Nanobody design against ribosomal protein uL30

The target is large ribosomal subunit protein uL30 from an unclassified Candidatus Heimdallarchaeota.

Target sequence: MSEDKVNQKAYAIIRLRGTVNRDYNLETTLKLLRLHKPNHCSIYPVNGPLEGMLRKSKDLVTWGEIDADTVEHLLKKRGELPGKQNKLTDEFVKANSEYKGIKDFAKAVASGDAKLTDIPELQPVFRLNPPKKGFKSLKYSTFQGGDLGYRGDEIKSLINRMA

Starting nanobody, numbered sequentially along the chain: QVQLQESGGGLVQAGGSLRVSCAASGRSLDDYIVAWFRQAPGKEREFLAAMISPDYTEYGDSVRGRFTISRDYAKNSVDLQLDGLRPEDTAVYYCAAVEPGYPINRPSNYAYWGQGTQVTVSS

The two are predicted to dock like this:
Amino acid sequence: MSEDKVNQKAYAIIRLRGTVNRDYNLETTLKLLRLHKPNHCSIYPVNGPLEGMLRKSKDLVTWGEIDADTVEHLLKKRGELPGKQNKLTDEFVKANSEYKGIKDFAKAVASGDAKLTDIPELQPVFRLNPPKKGFKSLKYSTFQGGDLGYRGDEIKSLINRMA
Amino acid sequence: QVQLQESGGGLVQAGGSLRVSCAASGRSLDDYIVAWFRQAPGKEREFLAAMISPDYTEYGDSVRGRFTISRDYAKNSVDLQLDGLRPEDTAVYYCAAVEPGYPINRPSNYAYWGQGTQVTVSS
């Protein structure tokens, strides 16, 4: 019965650019995704509405399927609770959720079974550094040799260069 | 927290039109996906339409082509224009709000609800 489980997935989404000409609709869409500034990263379960929002903002973001190991890495390195130097811990996750720790939670996030907001007080966005070695181009999509838009499983290597 | 309140319901003859509005206080509606549902007596809540983002909307099959969801920035509201009304559209109309990452057509996914506004369509 465990092998009957339908695979679900999550996107990691990184905002790469600010908007131009005060485009209110794009800023609102990015704020809905919790992507207030460049180099911020959010994670959501994949669904039709999310894919629609990403297509509308494709010139400002990049996204792709994230795995449990990369989510765990993000949570351990960039997971923040309210307060000064208050990092996410296994103990906090265990005390405030059904999960046994960060690794267990990361599996659920990567499979689309959980969202970052399922842990109370956890910052629902990761603040990342600019990538080591920079971007190829913020003008062109990944299919055109740049960095914008869908990048599939290559999102993991980008996150590793930014975390 | 956001608090939602519907208005604009009433009695209308079949074939008529009404506009219902969902106003917010506490937080901006720009922070949420906003949807309209309805519930007729003895029925489950039915998805009607969602404002996923300002220029991205989706509709339930039963109302596609007759109902139009829109955002009114001056009133800070999400409105549903109800055209071509039929007696079977009689229901309490609810607005609801949720963060992204949930299927939009399931009432249980919505965190915030208004109290509802009654729409009654006479033959």

All the structures and binding effects described here come from computational prediction, not from laboratory measurement.

The first candidate, D30->S in the binder's CDR1, is predicted to weaken binding. In the starting design, which is the initial baseline, D30 hydrogen bonds to target Y24 and rests against target T28. Serine is shorter and uncharged, so it may not reach these helix residues, although the candidate has no reliable placement in which to check that. The baseline stays.

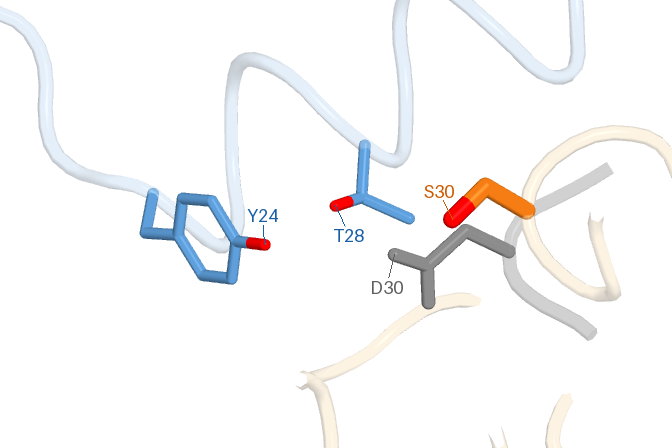
D30->S beside target Y24 and T28, with the old side chain in gray, the new one in orange and target residues in blue. The close-ups each come from a single predicted structure, whose polar contacts are dashed; the description keeps to bonds found in a majority of the models.

D55->L + E99->Q gives a much better predicted binder. In CDR2, D55 makes only a backbone hydrogen bond with target K56, whereas leucine lies against target N25, L26 and K56. A nonpolar side chain plausibly suits the surface formed by that leucine and the lysine's hydrocarbon stem. In CDR3, E99 has salt bridges to target R34 and K115 and a hydrogen bond to target T117, while glutamine makes just a hydrogen bond to R34. Binder S53 also gains contact with target M53, and binder P100 loses its backbone hydrogen bond to target K115. The pair wins despite shedding polar contacts, though this comparison cannot divide the credit. Both replacements enter the baseline.

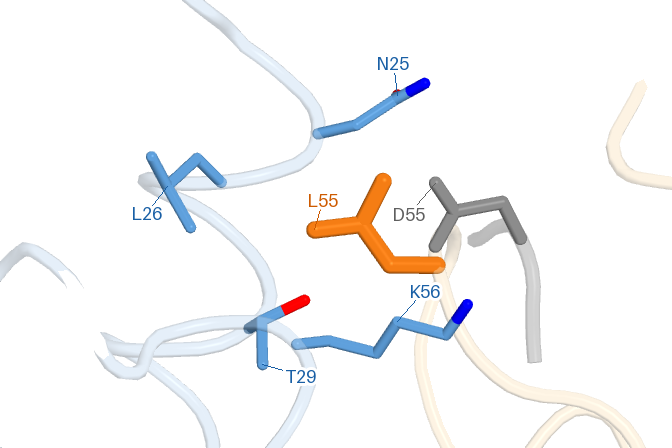
D55->L with target N25, L26, T29 and K56.

Y32->H + L55->W + Y56->F + I104->V is predicted to weaken binding sharply. Binder position 32 only grazes target L32 with either side chain. W55 still meets target N25 and K56 but misses L26, F56 keeps target P49 but loses G52, and the shorter V104 gives up the isoleucine's contact with P49. The whole nanobody shifts: its D30 leaves target Y24 and T28 for K31, and its D31 loses a salt bridge to that lysine. The replacements remain hydrophobic at three positions, which suggests that shape matters as well as chemistry. None is kept.

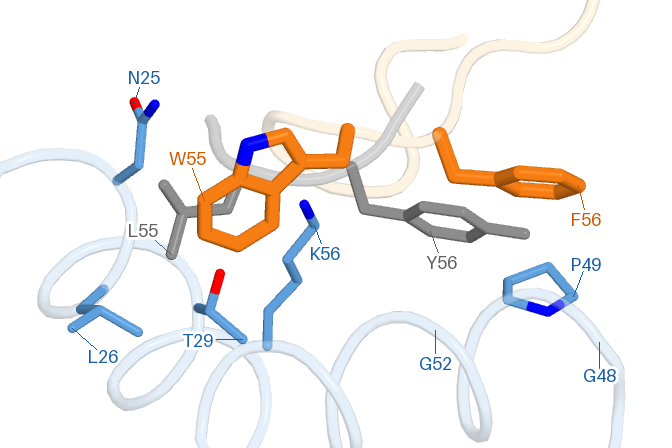
L55->W and Y56->F with target N25, L26, P49, G52 and K56.

Predicted binding is also far weaker with D30->S + I33->F + G101->R + Y102->W, and the complex has no trustworthy arrangement. In the baseline, binder I33 brushes target L32, binder G101 sits lightly by target Y44, P45, N47 and K115, and binder Y102 leans on that K115. All three grow, and arginine would bring a positive charge close to the lysine. Crowding and repulsion are both plausible, but D30->S is already unfavorable alone, so the blame cannot be assigned.

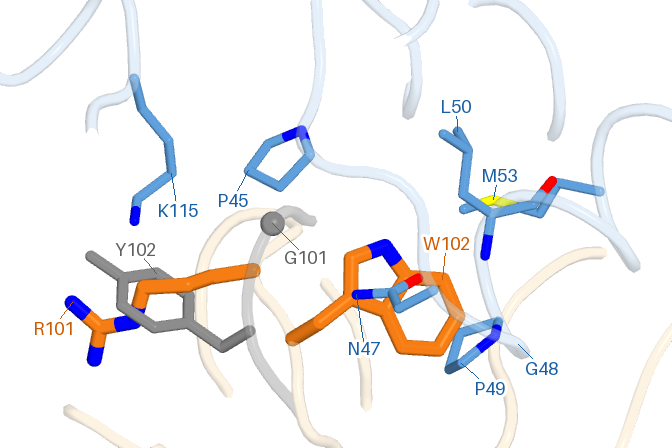
G101->R and Y102->W laid onto the baseline pose, near target P45, N47, P49 and K115.

P100->M, a single replacement in CDR3, makes a much poorer predicted binder. The proline sits in a hydrophobic patch formed by target L32, Y44 and M53. Methionine turns up against target E65 instead, and binder D30, D31 and Y73 lose interactions with target Y24 and K31, suggesting that the nanobody has moved off its site. A long, flexible side chain may fit poorly where a compact ring sat. Proline stays in the baseline.

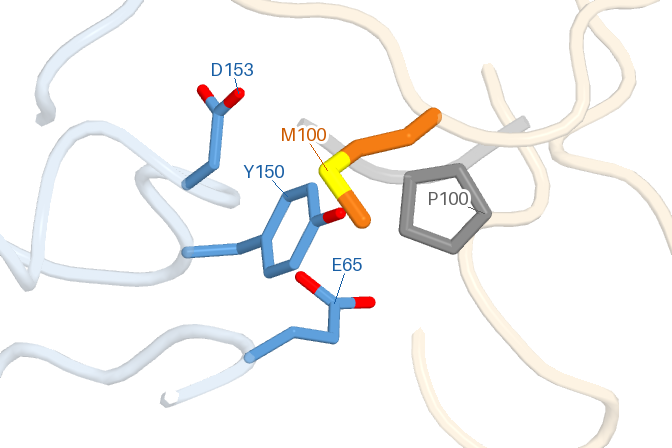
P100->M with the old binder laid onto the new pose, near target E65, Y150 and D153.

D30->F + P54->A + P100->T + G101->R weakens predicted binding greatly and leaves the docking uncertain. Phenylalanine cannot make the hydrogen bond from binder D30 to target Y24, and alanine offers less surface than binder P54 presents to target N25 and T28. Threonine would put a hydroxyl into the patch around target L32 and M53, while arginine again replaces a glycine close to the target. Any of these could hurt, and all four are dropped.

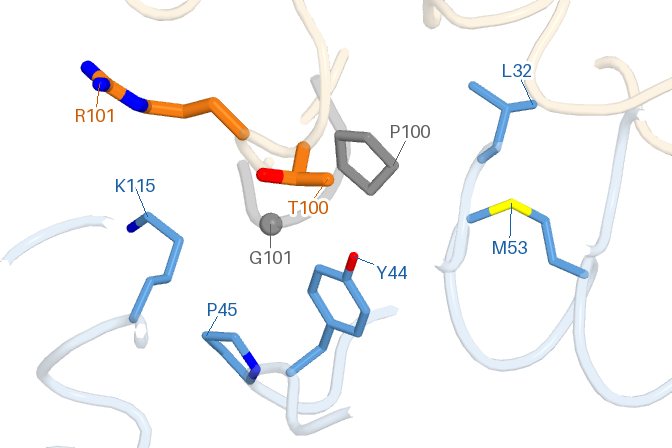
P100->T and G101->R laid onto the baseline pose, with target L32, Y44, P45, M53 and K115.

P100->V is predicted to strengthen binding. Valine touches the same target residues as proline, L32, Y44 and M53, so the gain does not come from a new partner. Its two methyl groups may fill the patch more snugly, or the loop may settle better without the proline ring. Taken with the methionine result, this points to a preference for a compact nonpolar side chain. V100 joins the baseline.

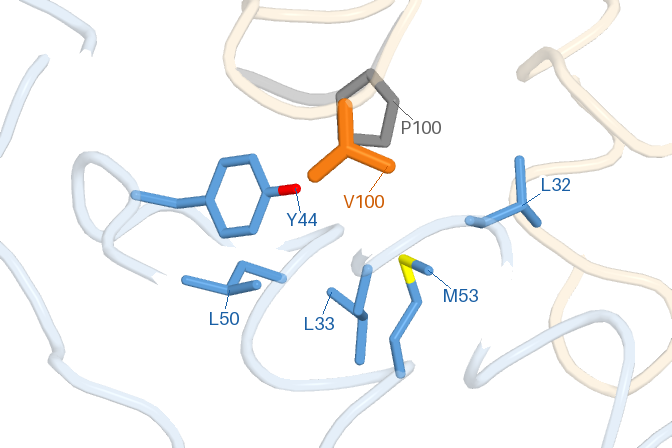
P100->V among target L32, L33, Y44, L50 and M53.

With Q99->E + R106->E, the nanobody is a far poorer predicted binder and finds no dependable position on the target. Binder Q99 hydrogen bonds to target R34, and binder R106 lies at the fringe of target D4. On charge alone, glutamate looks suitable next to the arginine and unsuitable next to the aspartate, but the two effects cannot be separated here. The baseline is unchanged.

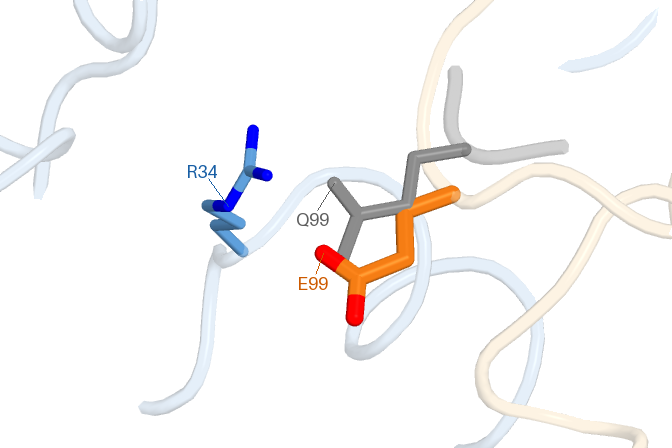
Q99->E laid onto the baseline pose beside target R34.

L55->D + Y56->F is predicted to weaken binding severely, with no convincing complex. Aspartate gives up the nonpolar surface that binder L55 lays against target N25, L26 and K56. Phenylalanine removes the hydroxyl from binder Y56, which covers target P49 and G52. The result fits the idea that leucine is valuable at 55, but the accompanying replacement prevents a clean test. Neither is retained.

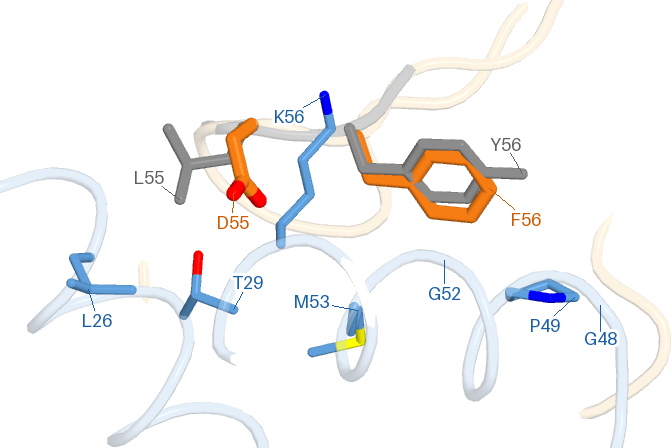
L55->D and Y56->F laid onto the baseline pose, with target L26, P49, G52 and K56.

Q99->E on its own yields a much poorer predicted binder. The glutamine's hydrogen bond to target R34 disappears, and glutamate hardly reaches the arginine. A charge that comes near an interface without pairing properly can cost more in lost hydration than it returns, which may be the problem here. In this baseline glutamine is clearly favored, and it stays.

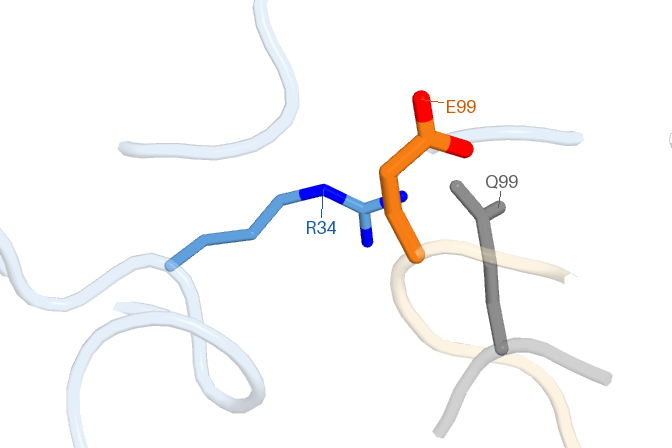
Q99->E beside target R34.

For S28->T + R106->E, predicted binding drops steeply and the binder's placement becomes unreliable. Binder S28 in CDR1 has no consistent contact with the target, and binder R106 only skims target D4. Reversing the charge beside that aspartate could be unfavorable in this setting, but such sparse contacts do not explain so large a loss. The candidate is set aside.

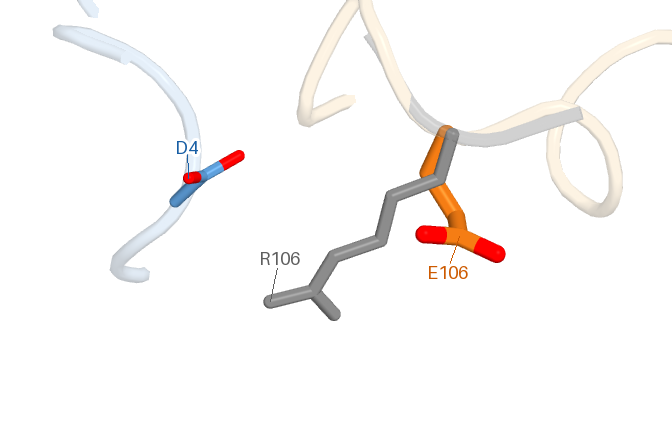
R106->E laid onto the baseline pose beside target D4.

V98->I + Q99->E + N105->T + R106->E, all in CDR3, is predicted to strengthen binding. Binder position 98 makes no lasting target contact before or after. E99 now forms a salt bridge with target R34, and E106 stays at the edge of target D4. Where binder N105 had no steady partner, threonine lies against target M1 and D4 and hydrogen bonds to D4 through both backbone and side chain. Binder I104 adds a backbone hydrogen bond to that D4, and framework F47 meets target M1, while binder S53 loses contact with target M53.

Threonine's hydroxyl and methyl suit a site with an aspartate next to a methionine, so it is a plausible contributor, though no candidate isolates it. Q99->E and R106->E fare badly as a pair but are accommodated here, perhaps because the other two replacements reposition the loop. All four go into the baseline.

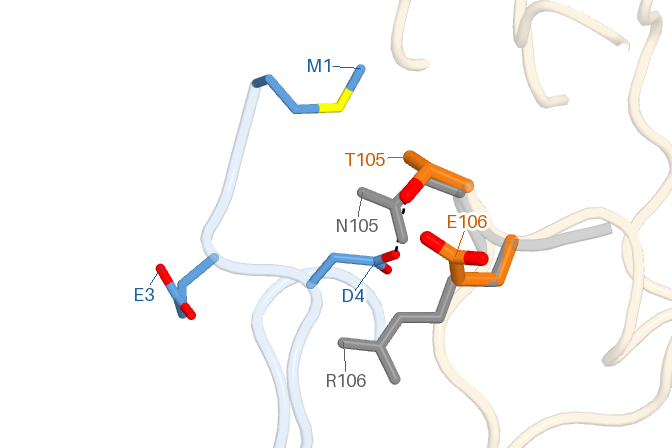
N105->T and R106->E with target M1, E3 and D4.

S53->D in CDR2 is a far poorer predicted binder, with no well-defined bound position. The baseline serine sits against target T29 and hydrogen bonds to it. Aspartate is larger and would bring a charge close to the hydrophobic target residues L32 and M53, so the spot probably calls for something small and neutral. Serine stays.

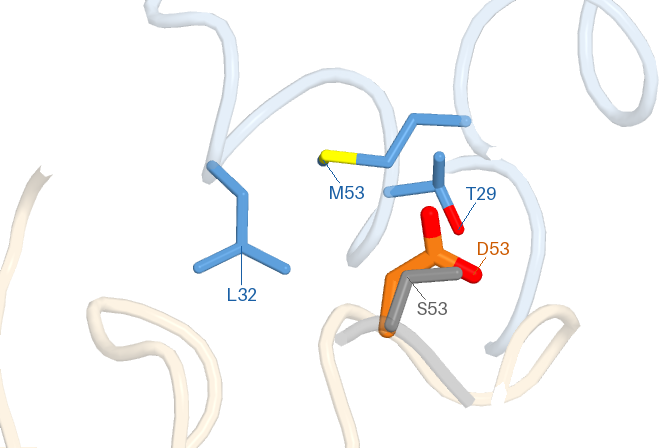
S53->D laid onto the baseline pose, with target T29, L32 and M53.

I52->F is likewise predicted to weaken binding greatly, and its docking is uncertain. Binder I52 rests on target P49 and M53. Phenylalanine is hydrophobic too, so the likely trouble is a broad, rigid ring in a space that fits a branched aliphatic side chain. The baseline keeps isoleucine.

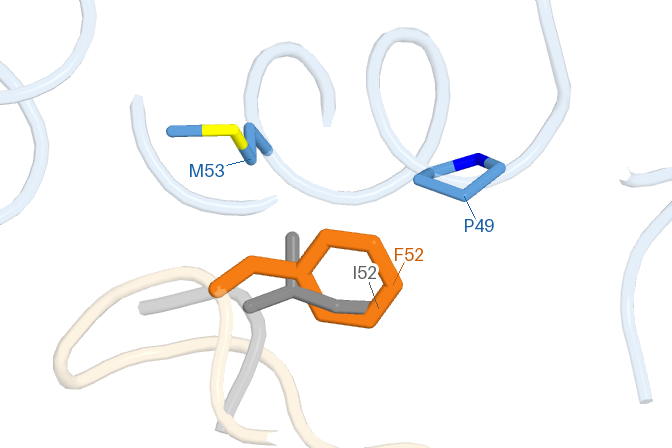
I52->F laid onto the baseline pose, with target P49 and M53.

D30->E + Y59->N leaves predicted binding essentially unchanged. In the current baseline, binder D30 contacts only target T28. The longer glutamate keeps that contact and also reaches target Y24, with a hydrogen bond. Binder position 59 just grazes target M1 either way. The extra bond brings no net gain, perhaps because it is exposed to water or because Y59->N offsets it, and the pair is not carried forward.

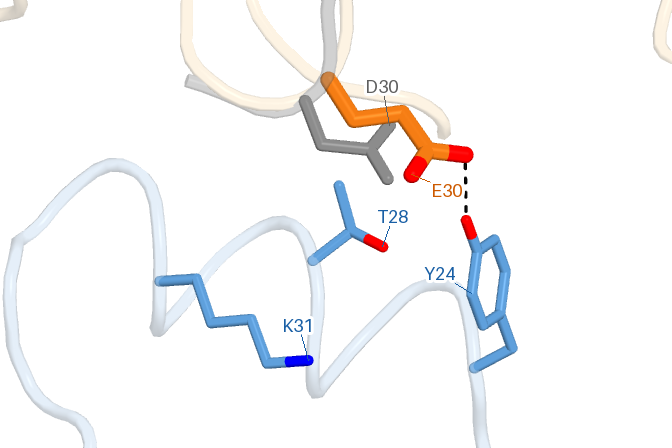
D30->E with target Y24, T28 and K31.

I33->F + Y59->V makes the nanobody a much poorer predicted binder, without a credible pose. Binder I33 and Y59 make only glancing contact with target L32 and M1, respectively, so lost contacts explain little. The ring at 33 might crowd the neighboring loops, or valine at 59 might disturb the nanobody's own packing. Both are discarded.

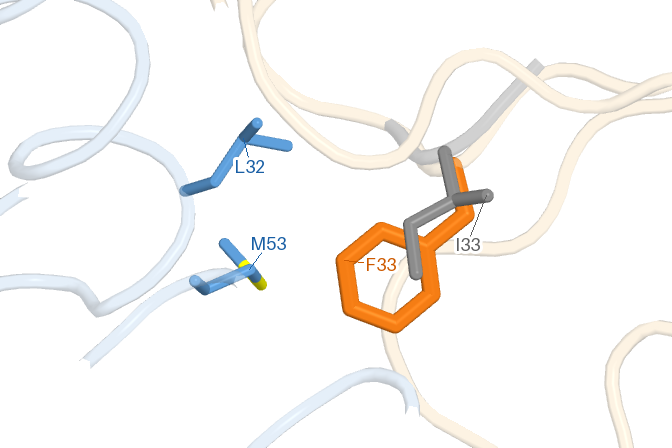
I33->F laid onto the baseline pose, with target L32 and M53.

The best design overall carries D55->L + V98->I + P100->V + N105->T + R106->E, with position 99 back at its original glutamate. It is a far better predicted binder than the starting nanobody, and its interface is modelled with confidence.

Final sequence: QVQLQESGGGLVQAGGSLRVSCAASGRSLDDYIVAWFRQAPGKEREFLAAMISPLYTEYGDSVRGRFTISRDYAKNSVDLQLDGLRPEDTAVYYCAAIEVGYPITEPSNYAYWGQGTQVTVSS

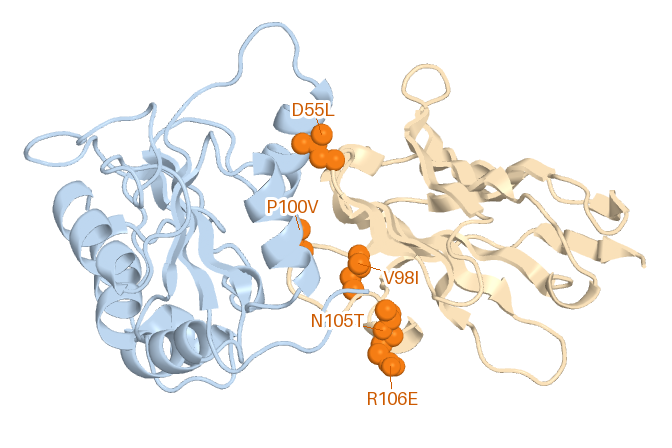
The whole final complex, with the target in pale blue, the binder in pale orange and side chains that differ from the start as orange spheres.

For this target, the predictions favor a closely fitted hydrophobic center. That means a compact nonpolar residue such as valine at binder position 100 against target L32, Y44 and M53, and isoleucine at 52 against target P49 and M53. Binder Y56 and I104 also cover target P49, while binder P54 and L55 lie along the helix bearing target N25. Beside them, position 53 does best small and neutral, with a hydroxyl for target T29.

Around that center, the favored design has acidic residues at binder 30 and 31, facing target T28 and K31. Binder T105, the backbone of I104, E58 and F47 hold the target's N-terminal M1, S2 and D4. Glutamate at binder 99 is favored only in a setting where it pairs with target R34, and glutamine does better in the loop where it cannot. The clearest things to avoid are serine at binder 30, an aromatic ring at 52, aspartate at 53 and methionine at 100. Bulkier residues at 33, 55, 101 and 102 appear only in poorly predicted combinations, so they warrant caution but are not individually ruled out.